The target is a DUF4375 domain-containing protein from Paenibacillaceae.

Target sequence: MSQTIKEIYSLNQNNQNAEPEYALDKWYARLINKTADEIDLEDVSRMLTQNVFIDLGIKKAMEILSEDPIAGVFYDGQLLELLSAVDLDEFKDLSQLKLLLQEINNNLSNFDWSSEEDQIEYNELLTNCLNRINL

Starting minibinder sequence: MSEEELREELKELKEEIEELAEEAGSEDVVPVKVTVKIGDVEVSETINIHPKLIEEVYKLVKRFGFPHGMQLIDILYDLVRNR

Structure prediction before any mutation:
Amino acid sequence: MSQTIKEIYSLNQNNQNAEPEYALDKWYARLINKTADEIDLEDVSRMLTQNVFIDLGIKKAMEILSEDPIAGVFYDGQLLELLSAVDLDEFKDLSQLKLLLQEINNNLSNFDWSSEEDQIEYNELLTNCLNRINL
Amino acid sequence: MSEEELREELKELKEEIEELAEEAGSEDVVPVKVTVKIGDVEVSETINIHPKLIEEVYKLVKRFGFPHGMQLIDILYDLVRNR
């Protein structure tokens, strides 16, 4: 049986409350009892937003984006947008990120865009990400 | 930020979100209590959110630039999960 996030990160049982009230705390309690394989798009999106377990969040985000470049909970492209906001210092190996973004860029015309505006916005985001990595 | 500024910003956000629900012509809104705390300052509003417009509300919150709106973002994730 795979390790839970609590086990992976050796988290103390210093639980603030056994039955949390707030949405963030409820989600966090669910998250730490999952294995890495059970982490879904919602979890990754919230991990990147909240800056928790960021190394695992980056890894899972890149895996999701490799299969669905426009993945998002609230809208297409949200996951890439969240990943692009992560401090570059958090990445262990920028070469893998660069390869992923280049592959997405090479396949932009193959995506099923709901509008031309969505495609333009995504392309601008992708271009900005690639520029940041090369500097 | 003063309490007055924070309260006004939250009310402005509330008004914009509720205008979305009115434009949809829906009576099936979900009342959501949003509490924002900065240091010792705490303000709350009840915001009526239409379940079919959660994605639009998320985009609105992002554009609004309300950095203390993280509680609302987490609530939106829970609303999508339960929809």
């Amino acid at each position: 049986m795979s390790q839970t996030i609590k086990e992976i990160y050796s988290l103390n049982q210093n639980n603030q409350n056994a039955e949390p009230e707030y949405a963030l705390d409820k989600w966090y309690a669910r998250l730490i009892n999952k294995t890495a394989d059970e982490i879904d798009l919602e979890d990754v999106s919230r991990m990147l937003t909240q800056n928790v377990f960021i190394d695992l969040g980056i890894k899972k985000a890149m895996e999701i984006l490799s299969e669905d470049p426009i993945a998002g909970v609230f809208y297409d492209g949200q996951l890439l947008e969240l990943l692009s906001a992560v401090d570059l210092d958090e990445f262990k190996d920028l070469s893998q990120l660069k390869l992923l973004l280049q592959e997405i860029n090479n396949n932009l015309s193959n995506f099923d865009w709901s509008s031309e505006e969505d495609q333009i916005e995504y392309n601008e985001l992708l271009t900005n990400c690639l520029n940041r990595i090369n500097l | 930020m003063s309490e007055e500024e924070l309260r006004e910003e939250l009310k402005e956000l509330k008004e914009e979100i509720e205008e979305l629900a009115e434009e949809a012509g829906s009576e099936d809104v979900v009342p959501v209590k949003v509490t924002v705390k900065i240091g010792d300052v705490e303000v709350s509003e009840t915001i009526n959110i239409h379940p079919k417009l959660i994605e639009e509300v998320y985009k609105l919150v992002k554009r609004f630039g309300f950095p203390h709106g993280m509680q609302l973002i987490d609530i939106l994730y829970d609303l999508v999960r339960n929809r």

All structures and effects on binding described here are computed, and none has been measured.

The first candidate combines E55N, K62V and D78T. In the starting binder, Glu55 lies against target Phe74, Lys62 hydrogen-bonds to target Tyr75 and pairs with target Glu81, and Asp78 touches target Ala23 while forming salt bridges to target Arg30 and Arg46. Predicted binding is greatly reduced, and the starting design remains the parent. No reliable bound arrangement emerges. Losing charge pairs on both binding helices is a plausible cause, although the edits cannot be judged separately.

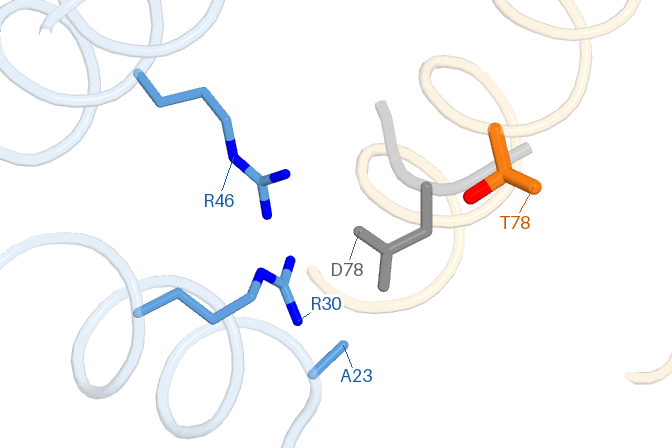
Binder edit D78T, with the old side chain in gray, the new one in orange and target Ala23, Arg30 and Arg46 in blue. These views use one predicted model apiece and draw its polar contacts as dashes; a bond that most other predictions lack is treated as absent in the text.

The second candidate carries K59I, I75V and R81K. Binder Lys59 rests on target Tyr75, Ile75 grazes target Ala23, and Arg81 forms a salt bridge to target Glu42 near the target's like-charged Arg30 and Lys34. The calculation strongly disfavors the set. The binder cannot be placed with confidence, so no contacts show which edit is responsible.

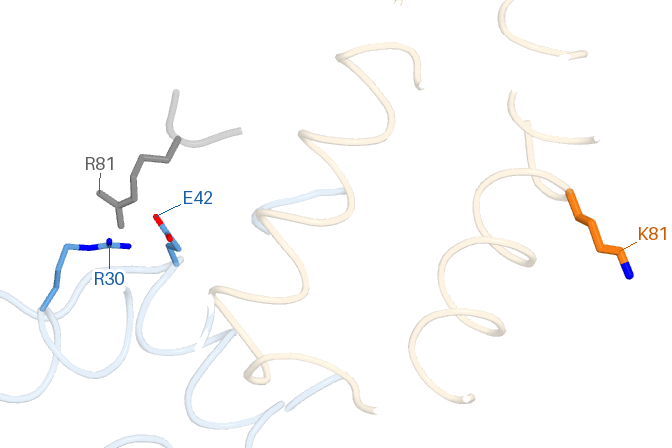
R81K laid onto the parent's pose, with target Arg30 and Glu42.

Y58F removes the hydroxyl from binder Tyr58, which packs against target Phe74 and Tyr75 and hydrogen-bonds to target Gln78. The result is a large predicted loss, with no dependable model of the complex. Phenylalanine keeps the ring but cannot make the hydrogen bond, which suggests that aromatic packing alone is insufficient here.

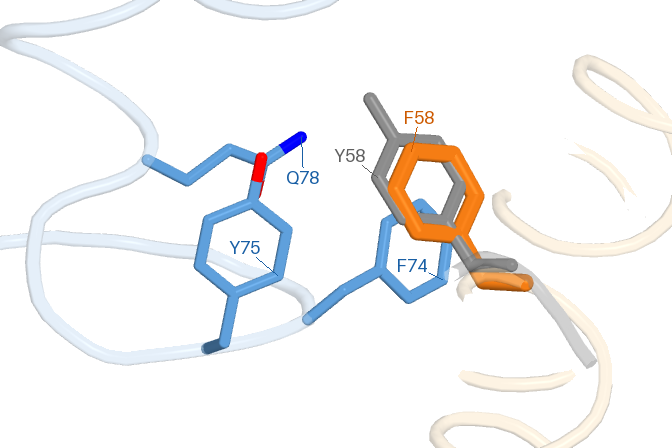
Y58F beside target Phe74, Tyr75 and Gln78.

I75V, L76W and V80I alter the binder's third helix, where Ile75 lightly brushes target Ala23 and both Leu76 and Val80 contact target Phe74. This candidate underperforms severely in silico and finds no well-defined binding position. The bulky tryptophan may crowd the space around target Phe74, but its effect is not isolated.

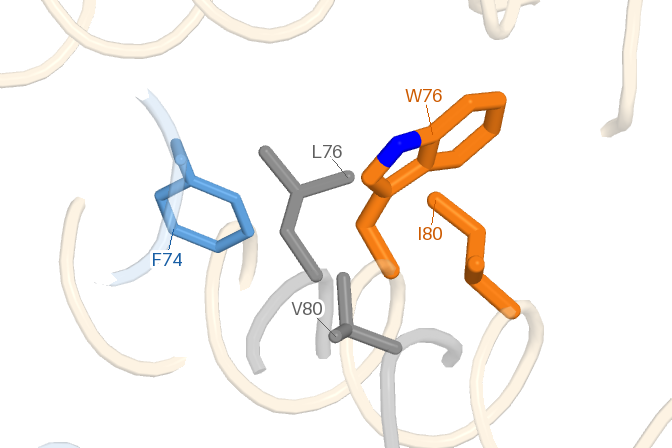
V80I and L76W around target Phe74.

V80K, made alone, replaces the third-helix valine that touches target Phe74. The edit is expected to enhance affinity, and this candidate becomes the parent. Binder Lys80 keeps the contact with target Phe74 and also reaches target Val73. No salt bridge appears, so the benefit probably comes from the long hydrocarbon stem of lysine covering more of this hydrophobic loop.

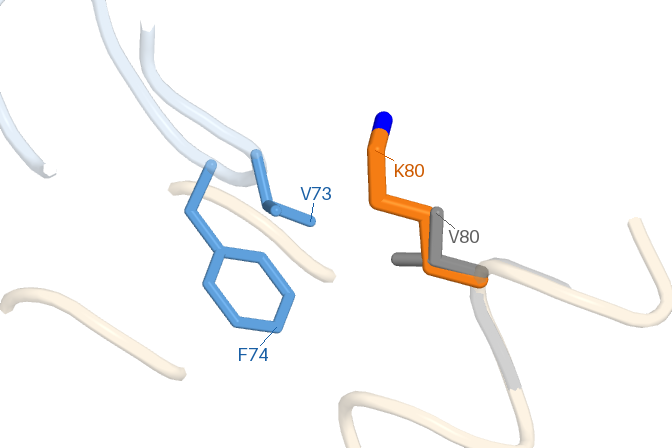
V80K with target Val73 and Phe74.

L76I exchanges binder Leu76, another neighbor of target Phe74, for its isomer. Predicted binding is reduced, and leucine is kept. Ile76 still touches the target ring, and binder Asp74 even gains a backbone hydrogen bond to target Arg46, so the contacts do not explain the loss. Branching next to the backbone may suit this helical site less well.

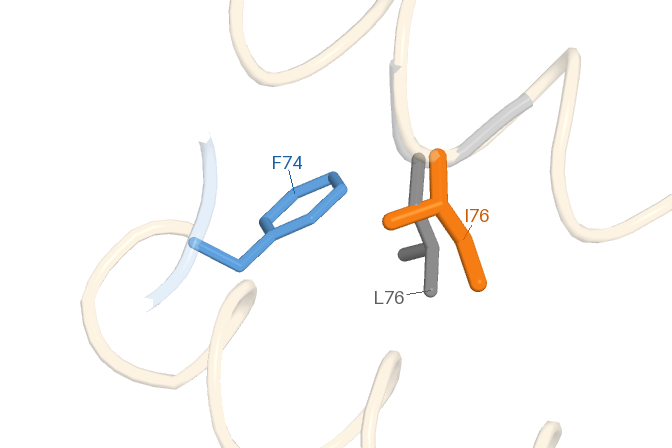
L76I next to target Phe74.

K59N shortens and neutralizes binder Lys59, which lies along target Tyr75 from the second helix. A large predicted loss follows. Asn59 scarcely reaches the tyrosine, and the backbone hydrogen bond that again appears between binder Asp74 and target Arg46 does not compensate. The length of lysine seems useful for covering the ring, though its charge may also matter.

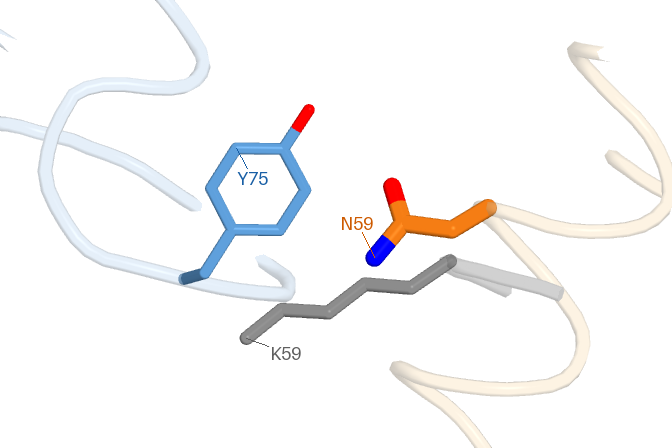
K59N next to target Tyr75.

The next candidate joins T35P, M70N and D74N. Binder Thr35, on the first strand, has no persistent target contact. On the third helix, Met70 touches target Thr49, while Asp74 contacts target Ala23 and Leu24, pairs with target Arg46 and hydrogen-bonds to target Gln50. The calculation favors this candidate, and all three edits pass into the new parent.

Binder Pro35 now sits against target Tyr22, and Asn70 contacts and hydrogen-bonds to target Gln50. Asn74 stays on target Ala23 and Leu24 and trades its salt bridge for packing and hydrogen bonding with target Arg46, including through the backbone. The unedited binder Gln71 gains contact with target Tyr22 and hydrogen bonds to the backbone of target Ala23 and Leu24. Amides can both donate and accept hydrogen bonds and may fit this polar patch more closely, but the gain belongs to the group.

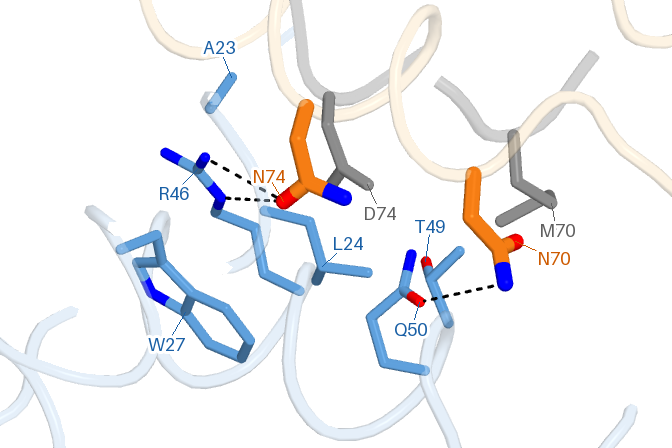
D74N and M70N among target Ala23, Leu24, Arg46, Thr49 and Gln50.

P35W puts a large aromatic group where binder Pro35 meets target Tyr22. It is expected to reduce affinity sharply. Trp35 still touches the tyrosine, but binder Asn70 loses its packing against target Gln50, and Gln71 loses its packing and backbone hydrogen bond with target Leu24. The added bulk probably shifts the nearby polar network out of register.

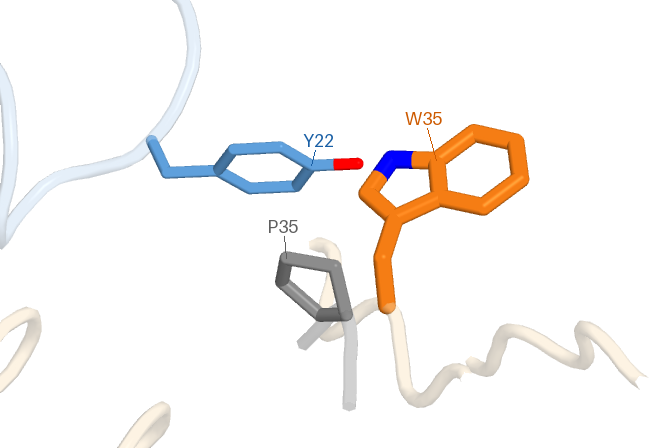
P35W beside target Tyr22.

L20I, N48R and Q71A are made together. Binder Leu20 and Asn48 have no lasting target contacts, whereas Gln71 touches target Tyr22 and Leu24 and bonds to the backbone of target Ala23 and Leu24. The candidate underperforms the parent in silico. None of the new residues steadily engages the target, and binder Glu55, Asn70 and Asn74 lose some packing, although Lys37 reaches target Tyr22. Removal of the glutamine is the likeliest cause, but indirect effects of the other edits remain possible.

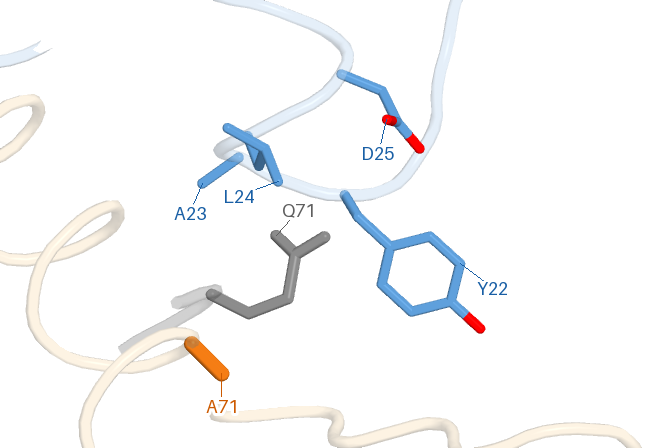
Q71A with target Tyr22, Ala23, Leu24 and Asp25.

P35G, E55R and L76M change binder Pro35 on target Tyr22, Glu55 on target Phe74 and Tyr75, and Leu76 on target Phe74. The combination is strongly disfavored by the calculation. Met76 keeps its contact, Arg55 leaves target Phe74 and pairs with target Asp118, and binder Lys59 gains salt bridges to target Asp118 and Glu121. However, Gly35 hardly meets target Tyr22, and binder Gln71 releases target Ala23 and Leu24. The new charge pairs apparently cannot replace the lost packing and backbone hydrogen bonds.

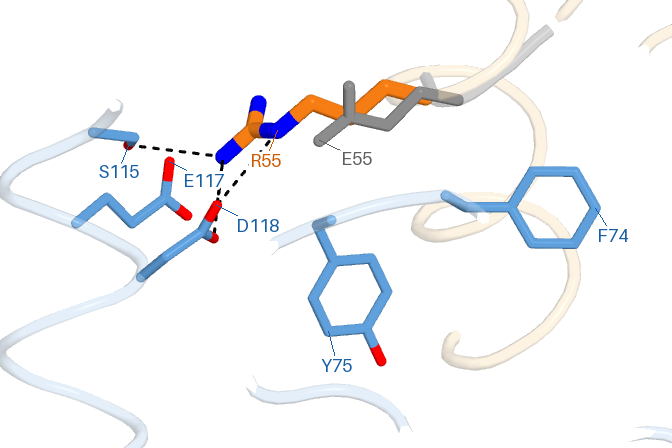
E55R with target Phe74, Tyr75, Ser115, Glu117 and Asp118.

E55K, D78E and R81V all edit charged positions. Binder Glu55 contacts target Phe74 and Tyr75, Asp78 pairs with target Arg30 and Arg46, and Arg81 pairs with target Glu42. The outcome is a predicted loss. Glu78 preserves its salt bridges, and binder Lys55 and Lys59 pair with target Asp118 and Glu121, respectively. The cost may lie in Val81 falling out of contact, Lys55 leaving target Phe74, or binder Asn74 losing its packing and backbone hydrogen bond with target Arg46.

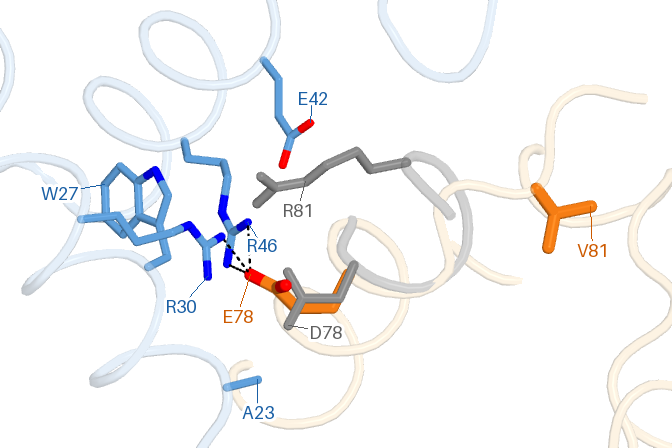
D78E and R81V near target Arg30, Glu42 and Arg46.

Another candidate carries P35V, E42L and N74Y. Binder Pro35 packs against target Tyr22, the binder's own Glu42 hydrogen-bonds to that tyrosine, and Asn74 nestles among target Ala23, Leu24 and Arg46. Predicted binding falls steeply, and the complex cannot be modelled reliably. Tyrosine may be too large for position 74, and leucine cannot supply the side-chain hydrogen bond, but neither explanation is tested alone.

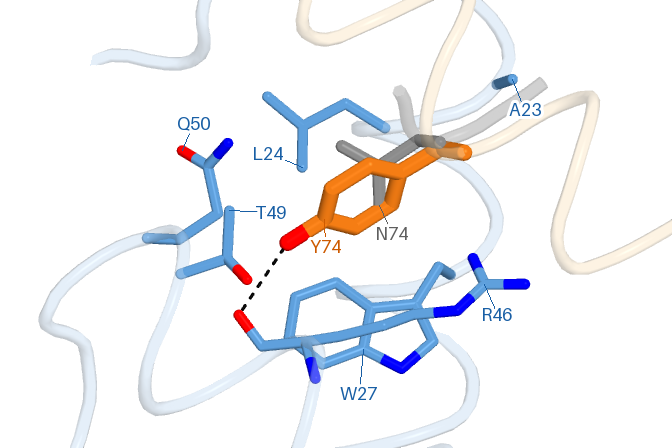
N74Y among target Ala23, Leu24, Trp27, Arg46 and Gln50.

Y58L, L76M and D78R replace binder Tyr58 and Leu76, which flank target Phe74, and Asp78, the partner of target Arg30 and Arg46. This set is expected to reduce affinity greatly, and it gives no trustworthy bound structure. Arg78 would bring a positive charge toward the target arginines, while Leu58 would lack both the ring and the bond to target Gln78. Either could contribute.

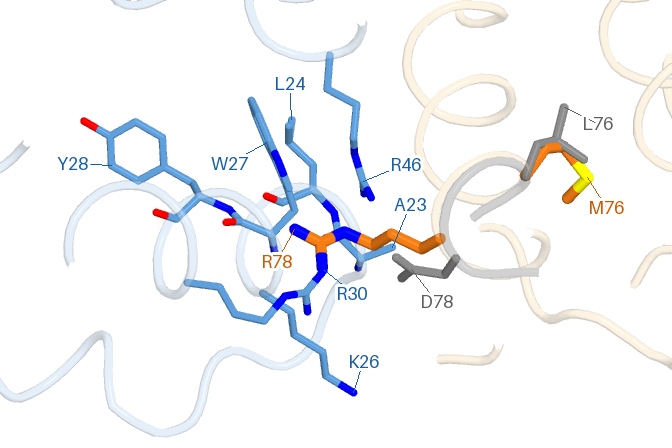
D78R and L76M laid onto the parent's pose, with target Ala23, Trp27, Arg30 and Arg46.

P35M, Y58I and L76Y affect the binder's contacts with the target's aromatic residues: Pro35 with Tyr22, Tyr58 with Phe74 and Tyr75, and Leu76 with Phe74. In silico, the candidate underperforms by a wide margin. Its placement is uncertain, leaving no new contacts to interpret. A tyrosine at binder position 76 does not appear to make up for the one removed at 58, at least alongside Met35.

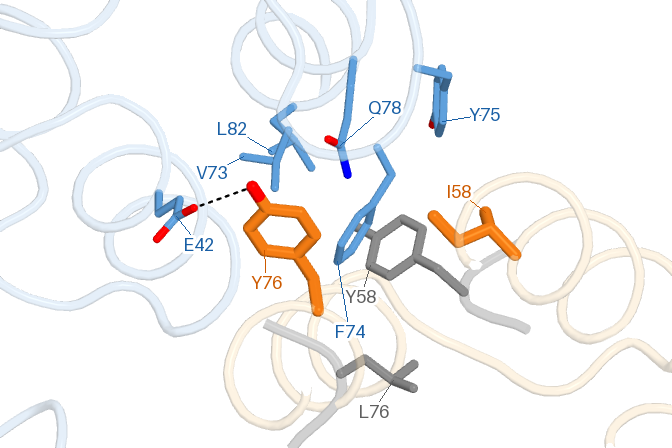
Y58I and L76Y near target Val73, Phe74, Tyr75 and Gln78.

E55H, Y58Q and Q71Y change binder Glu55 and Tyr58, both against target Phe74 and Tyr75, and Gln71, which bonds to the target backbone at Ala23 and Leu24. The predicted loss is large. His55 touches both rings, but Gln58 keeps only target Phe74, Tyr71 keeps only target Tyr22, and binder Asn70 stops packing against target Gln50. The missing hydrogen bonds to target Gln78 and the target backbone suggest that tyrosine and glutamine each need their original site.

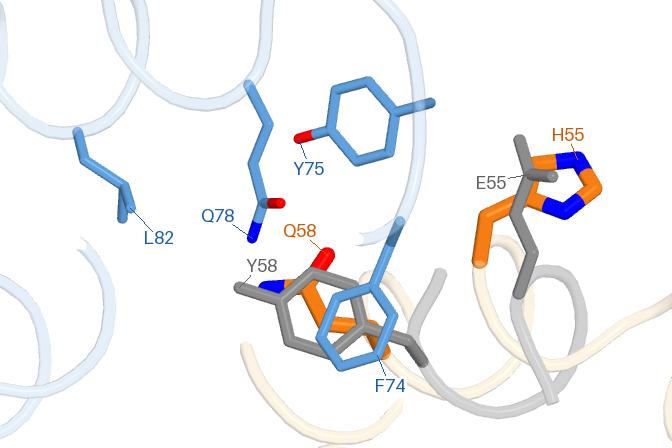
Y58Q and E55H with target Phe74, Tyr75, Gln78 and Leu82.

I54K introduces a charge at binder Ile54, which contacts target Phe74 from the second helix. The calculation strongly disfavors it and yields no convincing complex. Unlike position 80, this site probably needs a fully nonpolar side chain, perhaps because the lysine amine cannot escape to water.

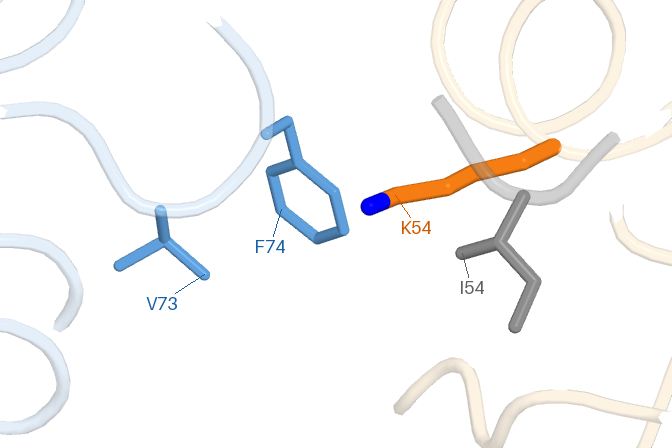
I54K laid onto the parent's pose, with target Val73 and Phe74.

Y58K substitutes a flexible cation for the binder tyrosine that spans target Phe74, Tyr75 and Gln78. Predicted binding is much reduced, with no settled binding mode. Lysine has a hydrocarbon stem and a hydrogen-bond donor, but presumably cannot reproduce a flat ring holding a hydroxyl in a fixed direction.

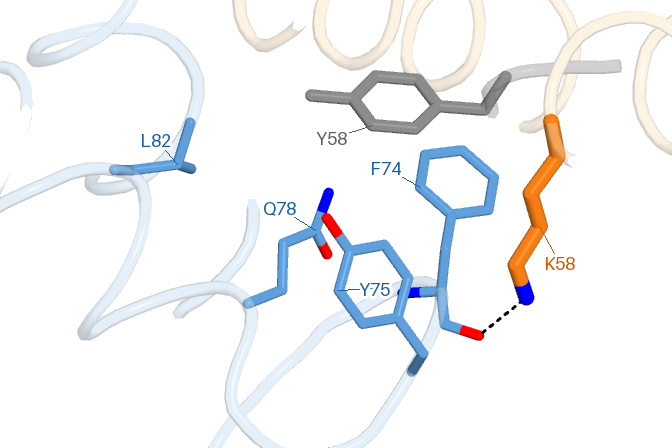
Y58K beside target Phe74, Tyr75, Gln78 and Leu82.

N74S, L76V and Y77Q shrink side chains on the binder's third helix. Asn74 contacts target Ala23, Leu24 and Arg46, and Leu76 touches target Phe74. Tyr77 packs among target Glu42, Ser45, Arg46, Val73 and Phe74 and hydrogen-bonds to target Gln78. The edits bring a large predicted loss, and no bound geometry can be assigned with confidence. Removing the broadly engaged tyrosine is a likely contributor, though the other edits may also leave gaps.

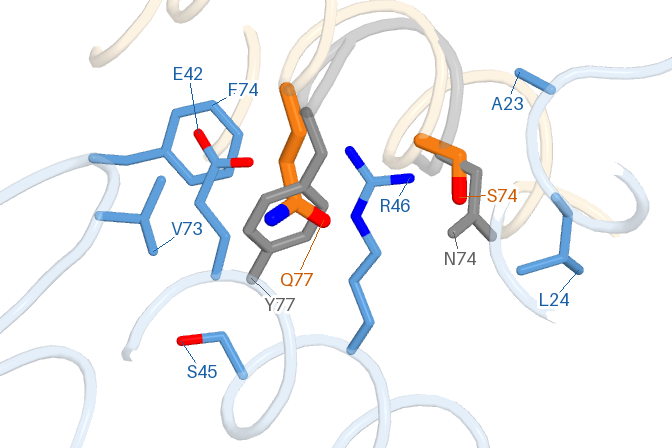
Y77Q and N74S among target Ala23, Leu24, Glu42, Ser45, Arg46, Val73 and Phe74.

The best design overall carries T35P, M70N, D74N and V80K. It far outperforms the starting design in silico, and its interface is predicted with confidence.

Final sequence: MSEEELREELKELKEEIEELAEEAGSEDVVPVKVPVKIGDVEVSETINIHPKLIEEVYKLVKRFGFPHGNQLINILYDLKRNR

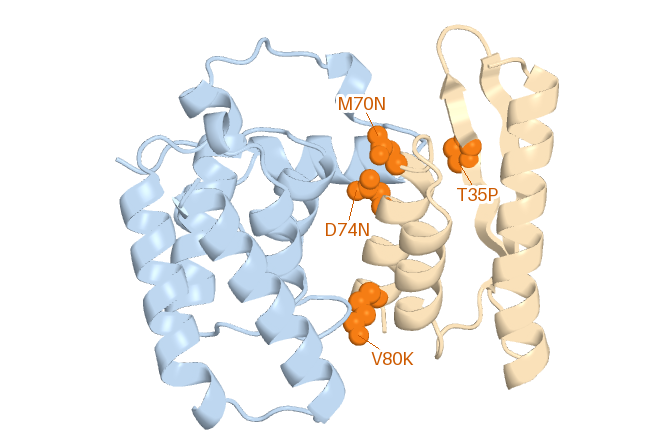
The final complex, with the target in pale blue, the binder in pale orange and the side chains that differ from the start as orange spheres.

Against this target, the predictions favor a binder that surrounds the Val73, Phe74 and Tyr75 loop with well-fitted nonpolar surface. Single edits support isoleucine at binder position 54, leucine at 76, long lysine side chains at 59 and 80, and tyrosine at 58, where the hydroxyl reaches target Gln78. Binder Tyr77 also bonds to that glutamine and links the loop to the target helix bearing Arg46, although it is never edited alone.

Around target Tyr22, Ala23, Leu24, Arg46 and Gln50, the predictions favor a compact proline at binder position 35 and neutral amides at 70, 71 and 74, with the evidence for the amides coming from combined edits. The best design also retains complementary charges: binder Asp78 against target Arg30 and Arg46, binder Arg81 against target Glu42, and binder Lys62 against target Glu81. The calculations argue against replacing binder Tyr58, placing lysine at 54, shortening 59 or adding bulk at 35. They also disfavor candidates that gain salt bridges to target Asp118 or Glu121 while giving up packing and backbone hydrogen bonds.